Target sequence, from a Micrococcales nucleotidyltransferase family protein: MVDRLRSAMCPLPHEALERHRDELKGLAAKYGLSNVRVFGSAGEVTDTTQSDLDLLVTRSSDVGLLAIAEFALAAEQMLGVPVDVVTDGGLPADHPIRRSAVAA

Starting sequence of the 93-residue minibinder: SSEIEEAIRDFINFLENFQKRNRDTFTPKDVQELIDMAERFIEIAKGESSKSMKLIIKFMKQFIKEAKRGGLSKKDIVKFIKDLLRLLKKILQ

The two are predicted to dock like this:
């Protein structure tokens, strides 16, 4: 009851992504990240207001873990939802994350 | 806040000693020590709202994720330690 009012004030991750899709891709590029994809509950559109937005990205070879963390935090501030970022480096082509991810 | 500051000082000391011991070569045990300390720091720092602390928490979470996947090069780990020391020392200034 009260929780429903609070949930209505928090966007669903897939909705936040839809509103900021191009802006998020631009932000990723600023941090040397490309090929932004969505997986997990937001990618399947089964997310709740308690869900993270799970992003799969490609990093250029000179991009370190700090830049990825900086992107994730900036994306959280842009979208108003928690953001989790996974890189595709080291994931084989048939990995479930790579197979389930959809273009942002 | 004095609990957080003391934790930061302890973590800096750990990382500096770790750096002396493990310059360019890291064993799986070395990596697990870094994971364990990062997990402990995240737990202590849980609920901190400053931009600097949120970034460090995200950075440590990113390290843990990649380290557990076994996808980190020696260069990645060396850079993680250097960047983390710089961020932690800046918080204490």
């Amino acid at each position: 009851m009260v929780d429903r009012l609070r949930s209505a004030m928090c966007p669903l991750p897939h909705e936040a992504l839809e509103r900021h899709r191009d802006e998020l891709k631009g932000l990723a590029a600023k941090y040397g990240l490309s090929n932004v994809r969505v997986f997990g509950s937001a990618g399947e559109v089964t997310d709740t207001t308690q869900s993270d937005l799970d992003l799969l990205v490609t990093r250029s070879s000179d991009v370190g873990l700090l830049a990825i963390a900086e992107f994730a935090l900036a994306a959280e501030q842009m979208l108003g939802v928690p953001v989790d970022v996974v890189t595709d480096g080291g994931l084989p082509a048939d990995h479930p994350i790579r197979r389930s991810a959809v273009a942002a | 806040s004095s609990e957080i500051e003391e934790a930061i000082r302890d973590f800096i000391n750990f990382l500096e000693n770790f750096q002396k011991r493990n310059r360019d070569t890291f064993t799986p045990k070395d990596v697990q020590e870094l994971i364990d300390m990062a997990e402990r720091f995240i737990e202590i720092a849980k609920g901190e709202s400053s931009k600097s602390m949120k970034l460090i928490i995200k950075f440590m979470k990113q390290f843990i994720k990649e380290a557990k996947r076994g996808g980190l090069s020696k260069k990645d780990i060396v850079k993680f330690i250097k960047d983390l020391l710089r961020l932690l020392k800046k918080i204490l200034q």

The target site comprised a largely hydrophobic helical face (Leu65, Leu66, Ile68, Ala69 and Leu73, flanked by Glu70 and Glu76) and a neighboring strand, Val83 to Thr87. The binder met it mainly through helix 3, supported by helix 4. All structures and effects were determined computationally and not by experiment. Each candidate was made from, and compared with, the parent sequence, meaning the best design up to that point.

## Candidate 1

Introducing K54R+F59R+E66K into the binder sharply lowered its predicted affinity. Binder Arg54 still lay against target Leu73. Binder Arg59 put a charge beside target Leu65 and Leu66, where phenylalanine had been, and binder Lys66 lost the hydrogen bond to target Thr87. Either of these changes could have been costly.

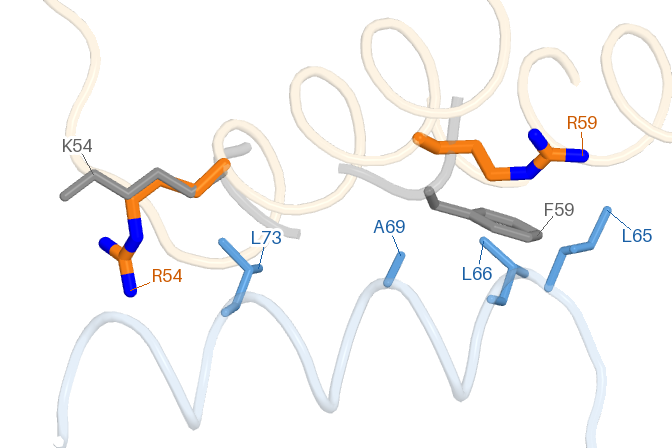
F59R and K54R near target Leu65, Leu66, Ala69 and Leu73, with old side chains gray, new ones orange and target residues blue. Dashes in these pictures mark polar contacts in a single prediction; the text goes by what most predictions agree on, which may be fewer bonds.

## Candidate 2

With K54R+Q62V+K79R, the binder was predicted to hold the target more firmly. Binder Val62 gave up glutamine's hydrogen bond to the target Val85 backbone but added Ala69 to its packing against target Leu65 and Ile68, a suitably nonpolar setting. Binder Arg79 gained a hydrogen bond to the target Asp62 backbone, while binder Arg54 only grazed target Leu73. The individual contributions were unresolved, and all three mutations entered the parent sequence.

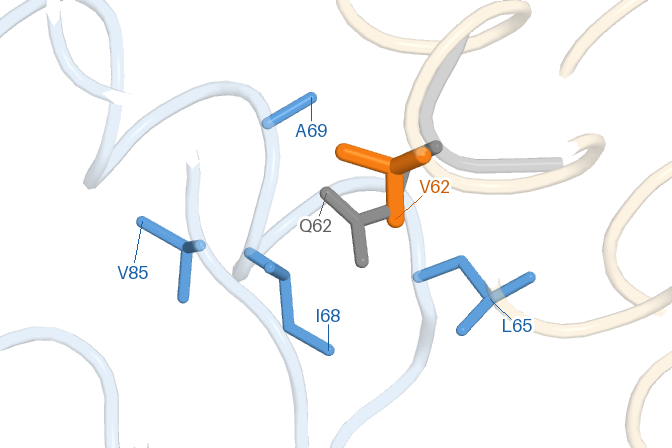
Q62V near target Leu65, Ile68, Ala69 and Val85.

## Candidate 3

F59L, when placed in the parent sequence, left predicted binding about where it was. Binder Leu59 lost target Ala69 but still covered Leu65 and Leu66, suggesting that a nonpolar side chain sufficed without an aromatic ring.

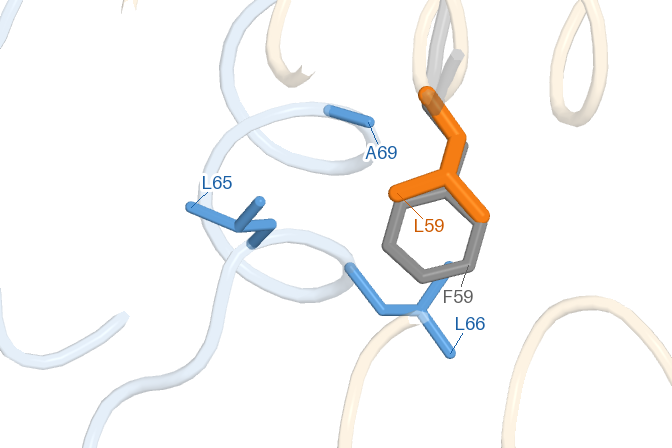
F59L near target Leu65, Leu66 and Ala69.

## Candidate 4

For R54F+V62Y+R79Y, predicted binding deteriorated greatly. Binder Phe54 packed against target Leu73, but binder Tyr62 lost target Ala69 and binder Tyr79 made no lasting contact. Binder Glu66 also lost its hydrogen bonds to target Thr87, perhaps because the bulky ring at 62 disturbed the seating of helix 3.

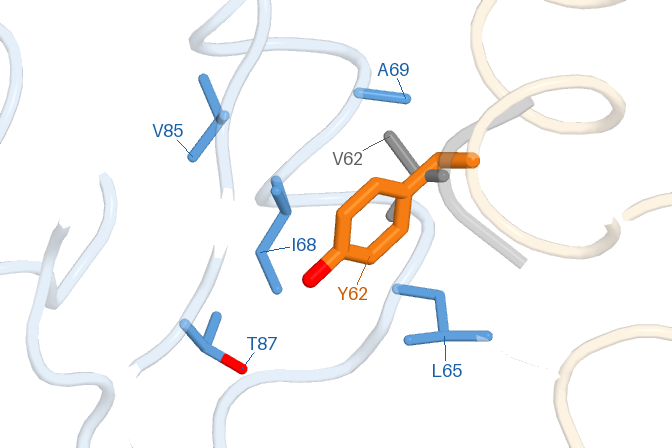
V62Y near target Leu65, Ile68, Ala69, Val85 and Thr87.

## Candidate 5

Predicted binding after K61R remained comparable. Neither side chain at this helix 3 position engaged the target steadily.

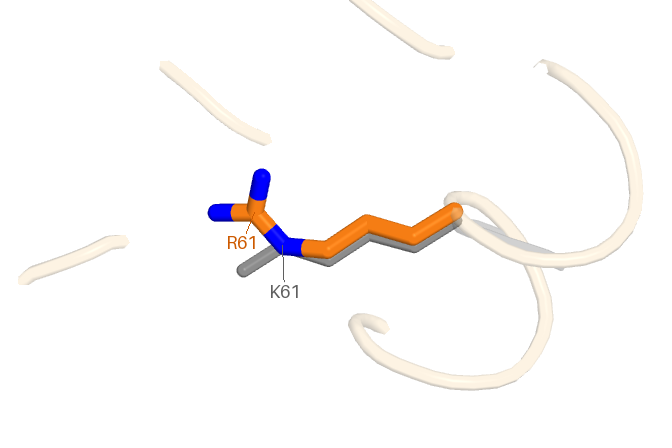
K61R, with no target residue close enough to be drawn.

## Candidate 6

The E66N variant's affinity was estimated to be higher than that of the parent sequence. Binder Asn66 retained glutamate's hydrogen bonds to target Thr87, added one to the Val85 backbone and packed against Val86. A short amide, able both to donate and to accept hydrogen bonds, apparently suited this strand edge. Binder Lys65 also gained a salt bridge to target Asp54, and binder Arg69 a backbone hydrogen bond to target His95. E66N was carried forward.

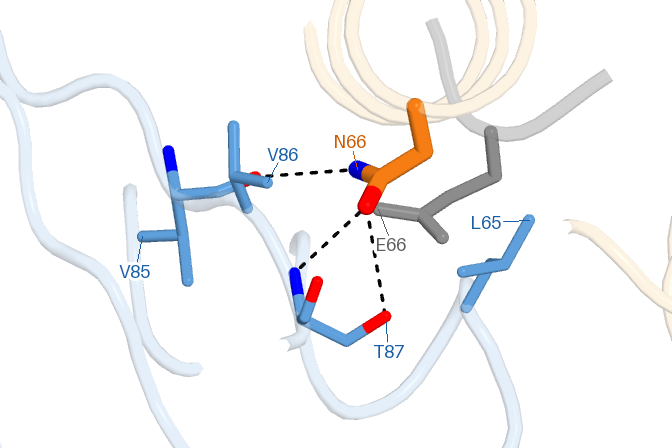
E66N near target Leu65, Val85, Val86 and Thr87.

## Candidate 7

Introducing K58I+F63I+N66T lowered the predicted affinity. Binder Ile58 lacked lysine's salt bridge to target Glu76 and its hydrogen bond to the Val83 backbone, and binder Thr66 made none of asparagine's strand bonds. Closer packing of binder Ile63 against target Leu65 apparently did not compensate.

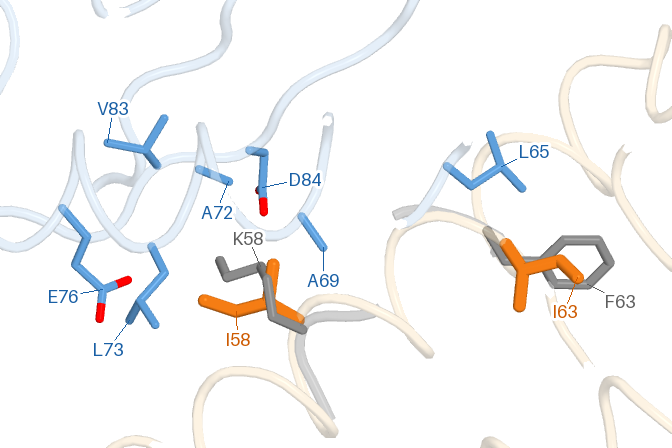
K58I and F63I near target Leu65, Ala69, Ala72, Leu73, Glu76 and Val83.

## Candidate 8

With K65R+L72F+L87I, the modelled binder held the target about as firmly. Binder Arg65 preserved the salt bridges to target Asp54 and Asp84 and also reached Phe39. Binder Phe72 and Ile87 covered target Leu65 and Leu66, respectively, as the leucines had.

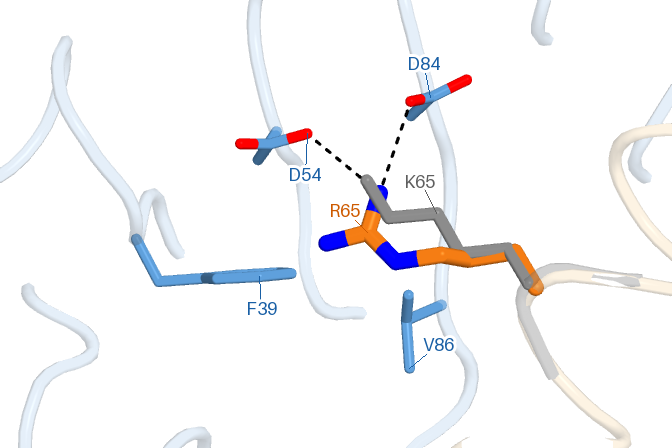
K65R near target Phe39, Asp54, Asp84 and Val86.

## Candidate 9

L55K+V62I+K65H left computed binding essentially unchanged. Binder Lys55 traded most of leucine's packing for a salt bridge to target Glu70, and binder Ile62 additionally reached target Val85. Binder His65 hydrogen-bonded to target Asp84 in place of the salt bridges. Gains and losses may have cancelled.

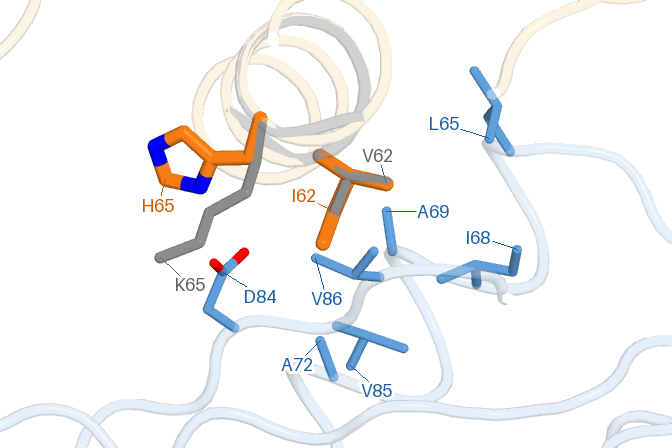
V62I and K65H near target Leu65, Ile68, Ala69, Asp84 and Val85.

## Candidate 10

For F59Y+V62R+R86K, predicted binding deteriorated severely. Binder Arg62 left the hydrophobic patch for a salt bridge to target Asp84 and a hydrogen bond to the Val85 backbone. Binder Tyr59 lost target Ala69 and brought a hydroxyl into nonpolar surroundings, while binder Lys86 lost only a marginal contact. The new polar bonds probably could not replace the lost packing.

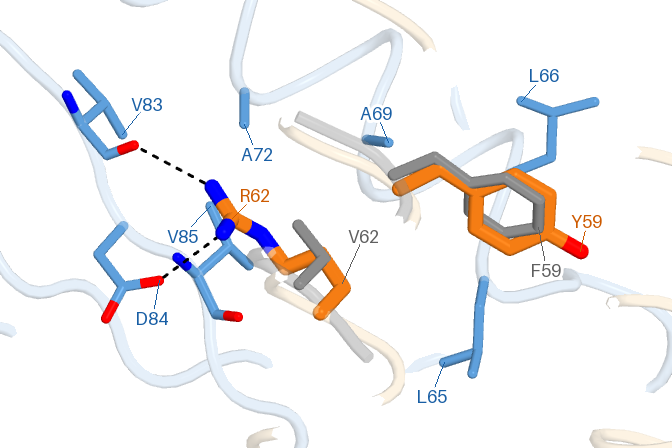
V62R and F59Y near target Leu65, Leu66, Ala69, Asp84 and Val85.

## Candidate 11

Modelled binding after D83A remained comparable. Binder Ala83 only brushed target Leu66, against which aspartate had packed, so that contact seemed to matter little.

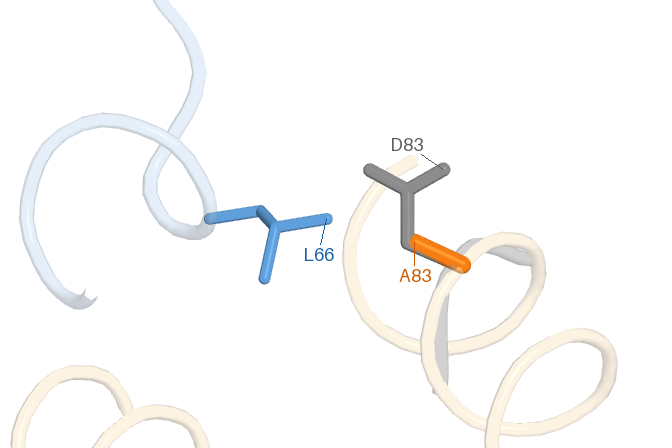
D83A near target Leu66.

## Candidate 12

The F59Y+V62A+N66P variant's affinity was estimated to be far lower than that of the parent sequence. Binder Tyr59 kept phenylalanine's contacts, but the small Ala62 reached only target Ile68. Binder Pro66 lost the strand hydrogen bonds and, lacking a backbone NH, may also have strained helix 3.

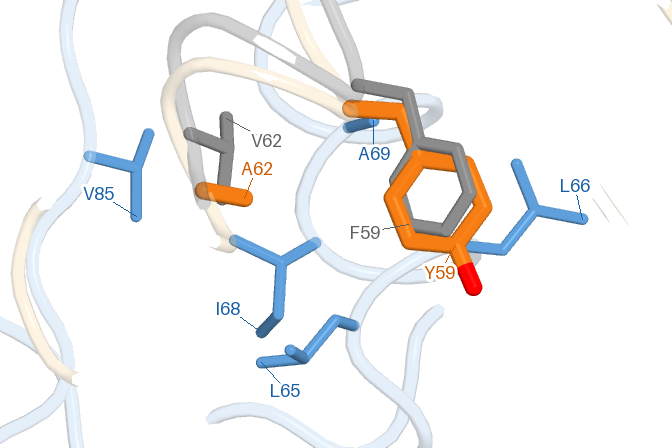
F59Y and V62A near target Leu65, Leu66, Ile68, Ala69 and Val85.

## Candidate 13

Introducing R86K alone kept the predicted affinity about the same. Only a glancing contact with target Leu66 disappeared, making this mutation an unlikely cause of the decline in candidate 10.

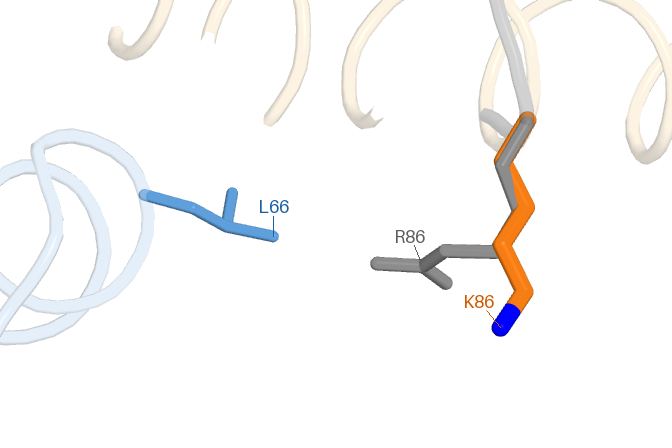
R86K near target Leu66.

## Candidate 14

With L72I+D76I+R86K, the binder was predicted to hold the target about as firmly. Binder Ile76 replaced a salt bridge to target Arg59 with packing against that residue and Leu65. This may have offset the withdrawal of binder Ile72 from target Leu65. Binder Lys86 again made no lasting contact.

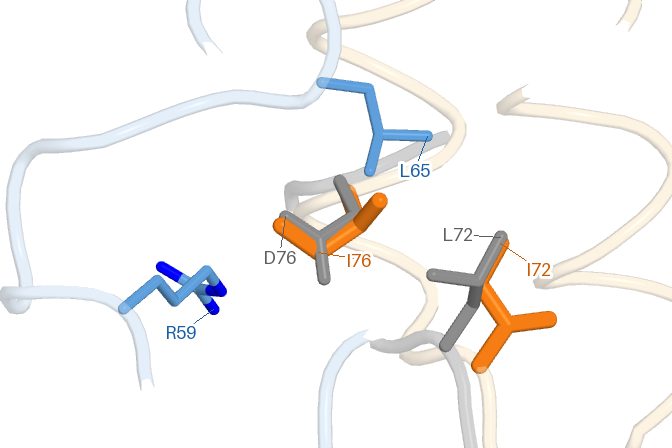
D76I and L72I near target Arg59 and Leu65.

## Candidate 15

I8T+N17D+K58M, when placed in the parent sequence, left predicted binding near where it was. Binder positions 8 and 17 lay in helix 1, outside the interface. Binder Met58 lost lysine's polar bonds but packed along target Ala69, Ala72, Leu73 and Glu76, suggesting that a long, flexible chain could serve without a charge.

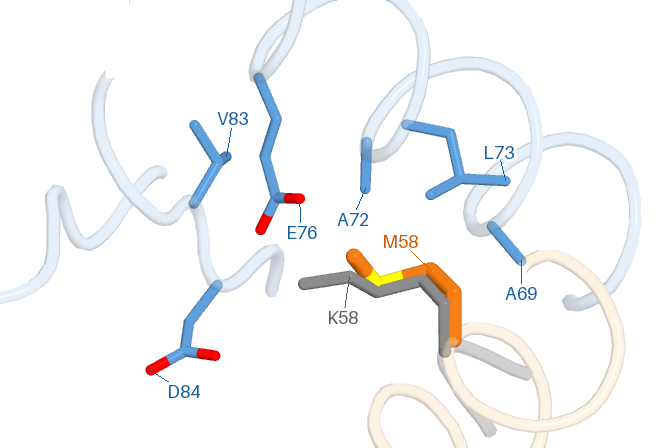
K58M near target Ala69, Ala72, Leu73, Glu76 and Val83.

## Candidate 16

For D83I, computed binding held steady. Despite being hydrophobic, binder Ile83 scarcely met target Leu66. Binder Arg79 and Leu87 also lost their target contacts, at no evident cost.

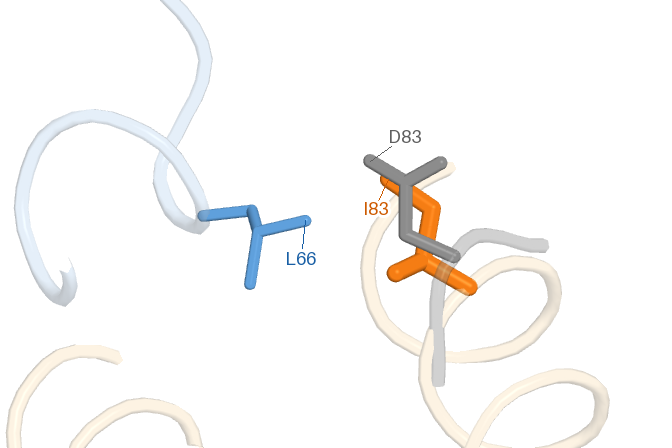
D83I near target Leu66.

## Candidate 17

Predicted binding after K58L+F59E+R69K deteriorated. Binder Leu58 packed much as methionine had, while binder Lys69 exchanged the bond to target His95 for packing against Val86, Leu91 and Ile97. Binder Glu59 kept phenylalanine's contacts but set a carboxylate against target Leu65 and Leu66, a plausible though unisolated cause.

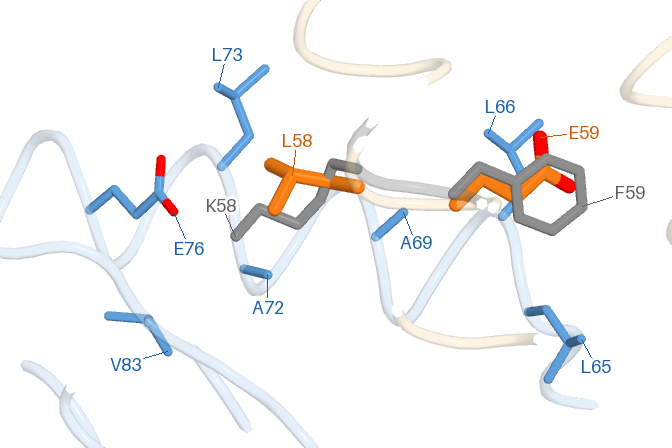
K58L and F59E near target Leu65, Leu66, Ala69, Ala72, Leu73 and Glu76.

## Candidate 18

The R69S+G71N+R79H variant's affinity was estimated to be close to that of the parent sequence. Binder Ser69 kept the backbone hydrogen bond to target His95. Binder Asn71, in a loop, gained hydrogen bonds to target Thr87, but binder Asn66 lost one to that residue and binder His79 lost arginine's contacts, possibly balancing the gain.

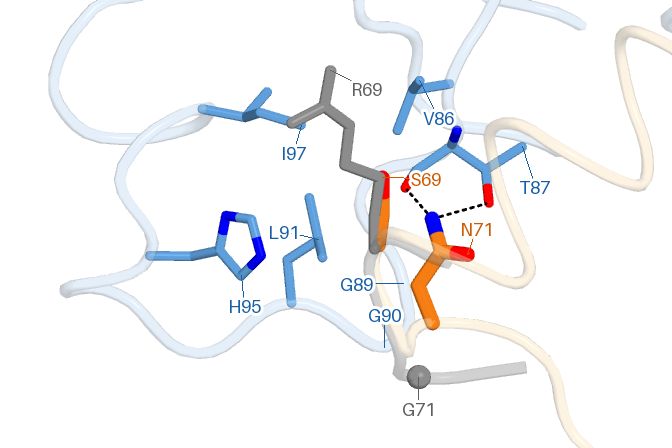
R69S and G71N near target Thr87, Gly89, Gly90, Leu91 and His95.

## Candidate 19

Introducing V62I kept the predicted affinity about level. Binder Ile62 retained valine's packing and also reached target Val85, so the extra carbon appeared to fit without clear benefit.

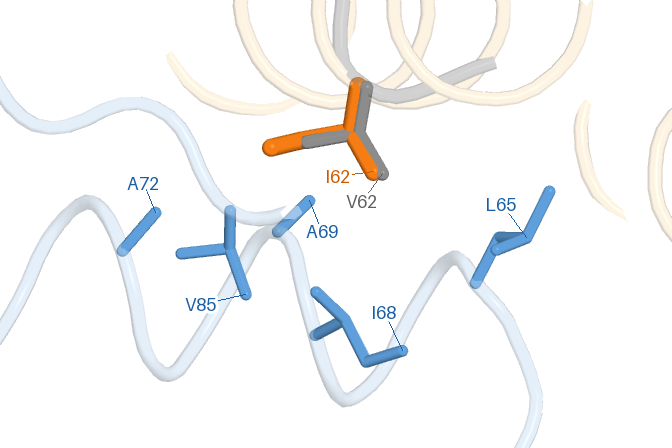
V62I near target Leu65, Ile68, Ala69, Ala72 and Val85.

## Final design and requirements of the site

The best design was candidate 6, carrying K54R+Q62V+E66N+K79R. It had a confidently modelled interface and was predicted to bind better than the starting design.

Final sequence: SSEIEEAIRDFINFLENFQKRNRDTFTPKDVQELIDMAERFIEIAKGESSKSMRLIIKFMKVFIKNAKRGGLSKKDIVRFIKDLLRLLKKILQ

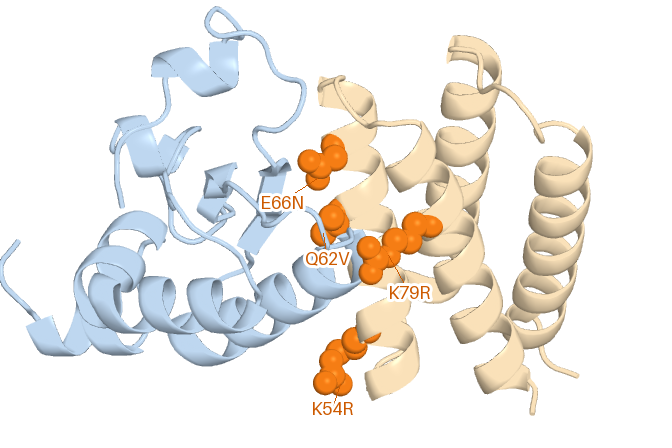
The final complex, with the target pale blue, the binder pale orange and side chains differing from the start as orange spheres.

The predictions favored a binder whose helix 3 covered the target's hydrophobic face while hydrogen-bonding to the adjacent strand. Binder position 59 suited phenylalanine or leucine over target Leu65 and Leu66, and position 62 suited valine or isoleucine against target Leu65, Ile68 and Ala69. Asparagine at binder position 66, bonded to target Val85 and Thr87, gave the only gain traced to a single mutation.

Around this core, the predictions accepted lysine or methionine at binder position 58 and favored retaining a partner for target Asp84 at position 65, whether lysine, arginine or histidine. The helix 4 positions 76, 79, 83, 86 and 87 appeared more permissive.

The predictions disfavored candidates with charged residues or tyrosine at binder position 59, with alanine, tyrosine or arginine at 62, or with lysine, threonine or proline at 66. These mutations appeared only in combinations, so their individual costs remained inferences.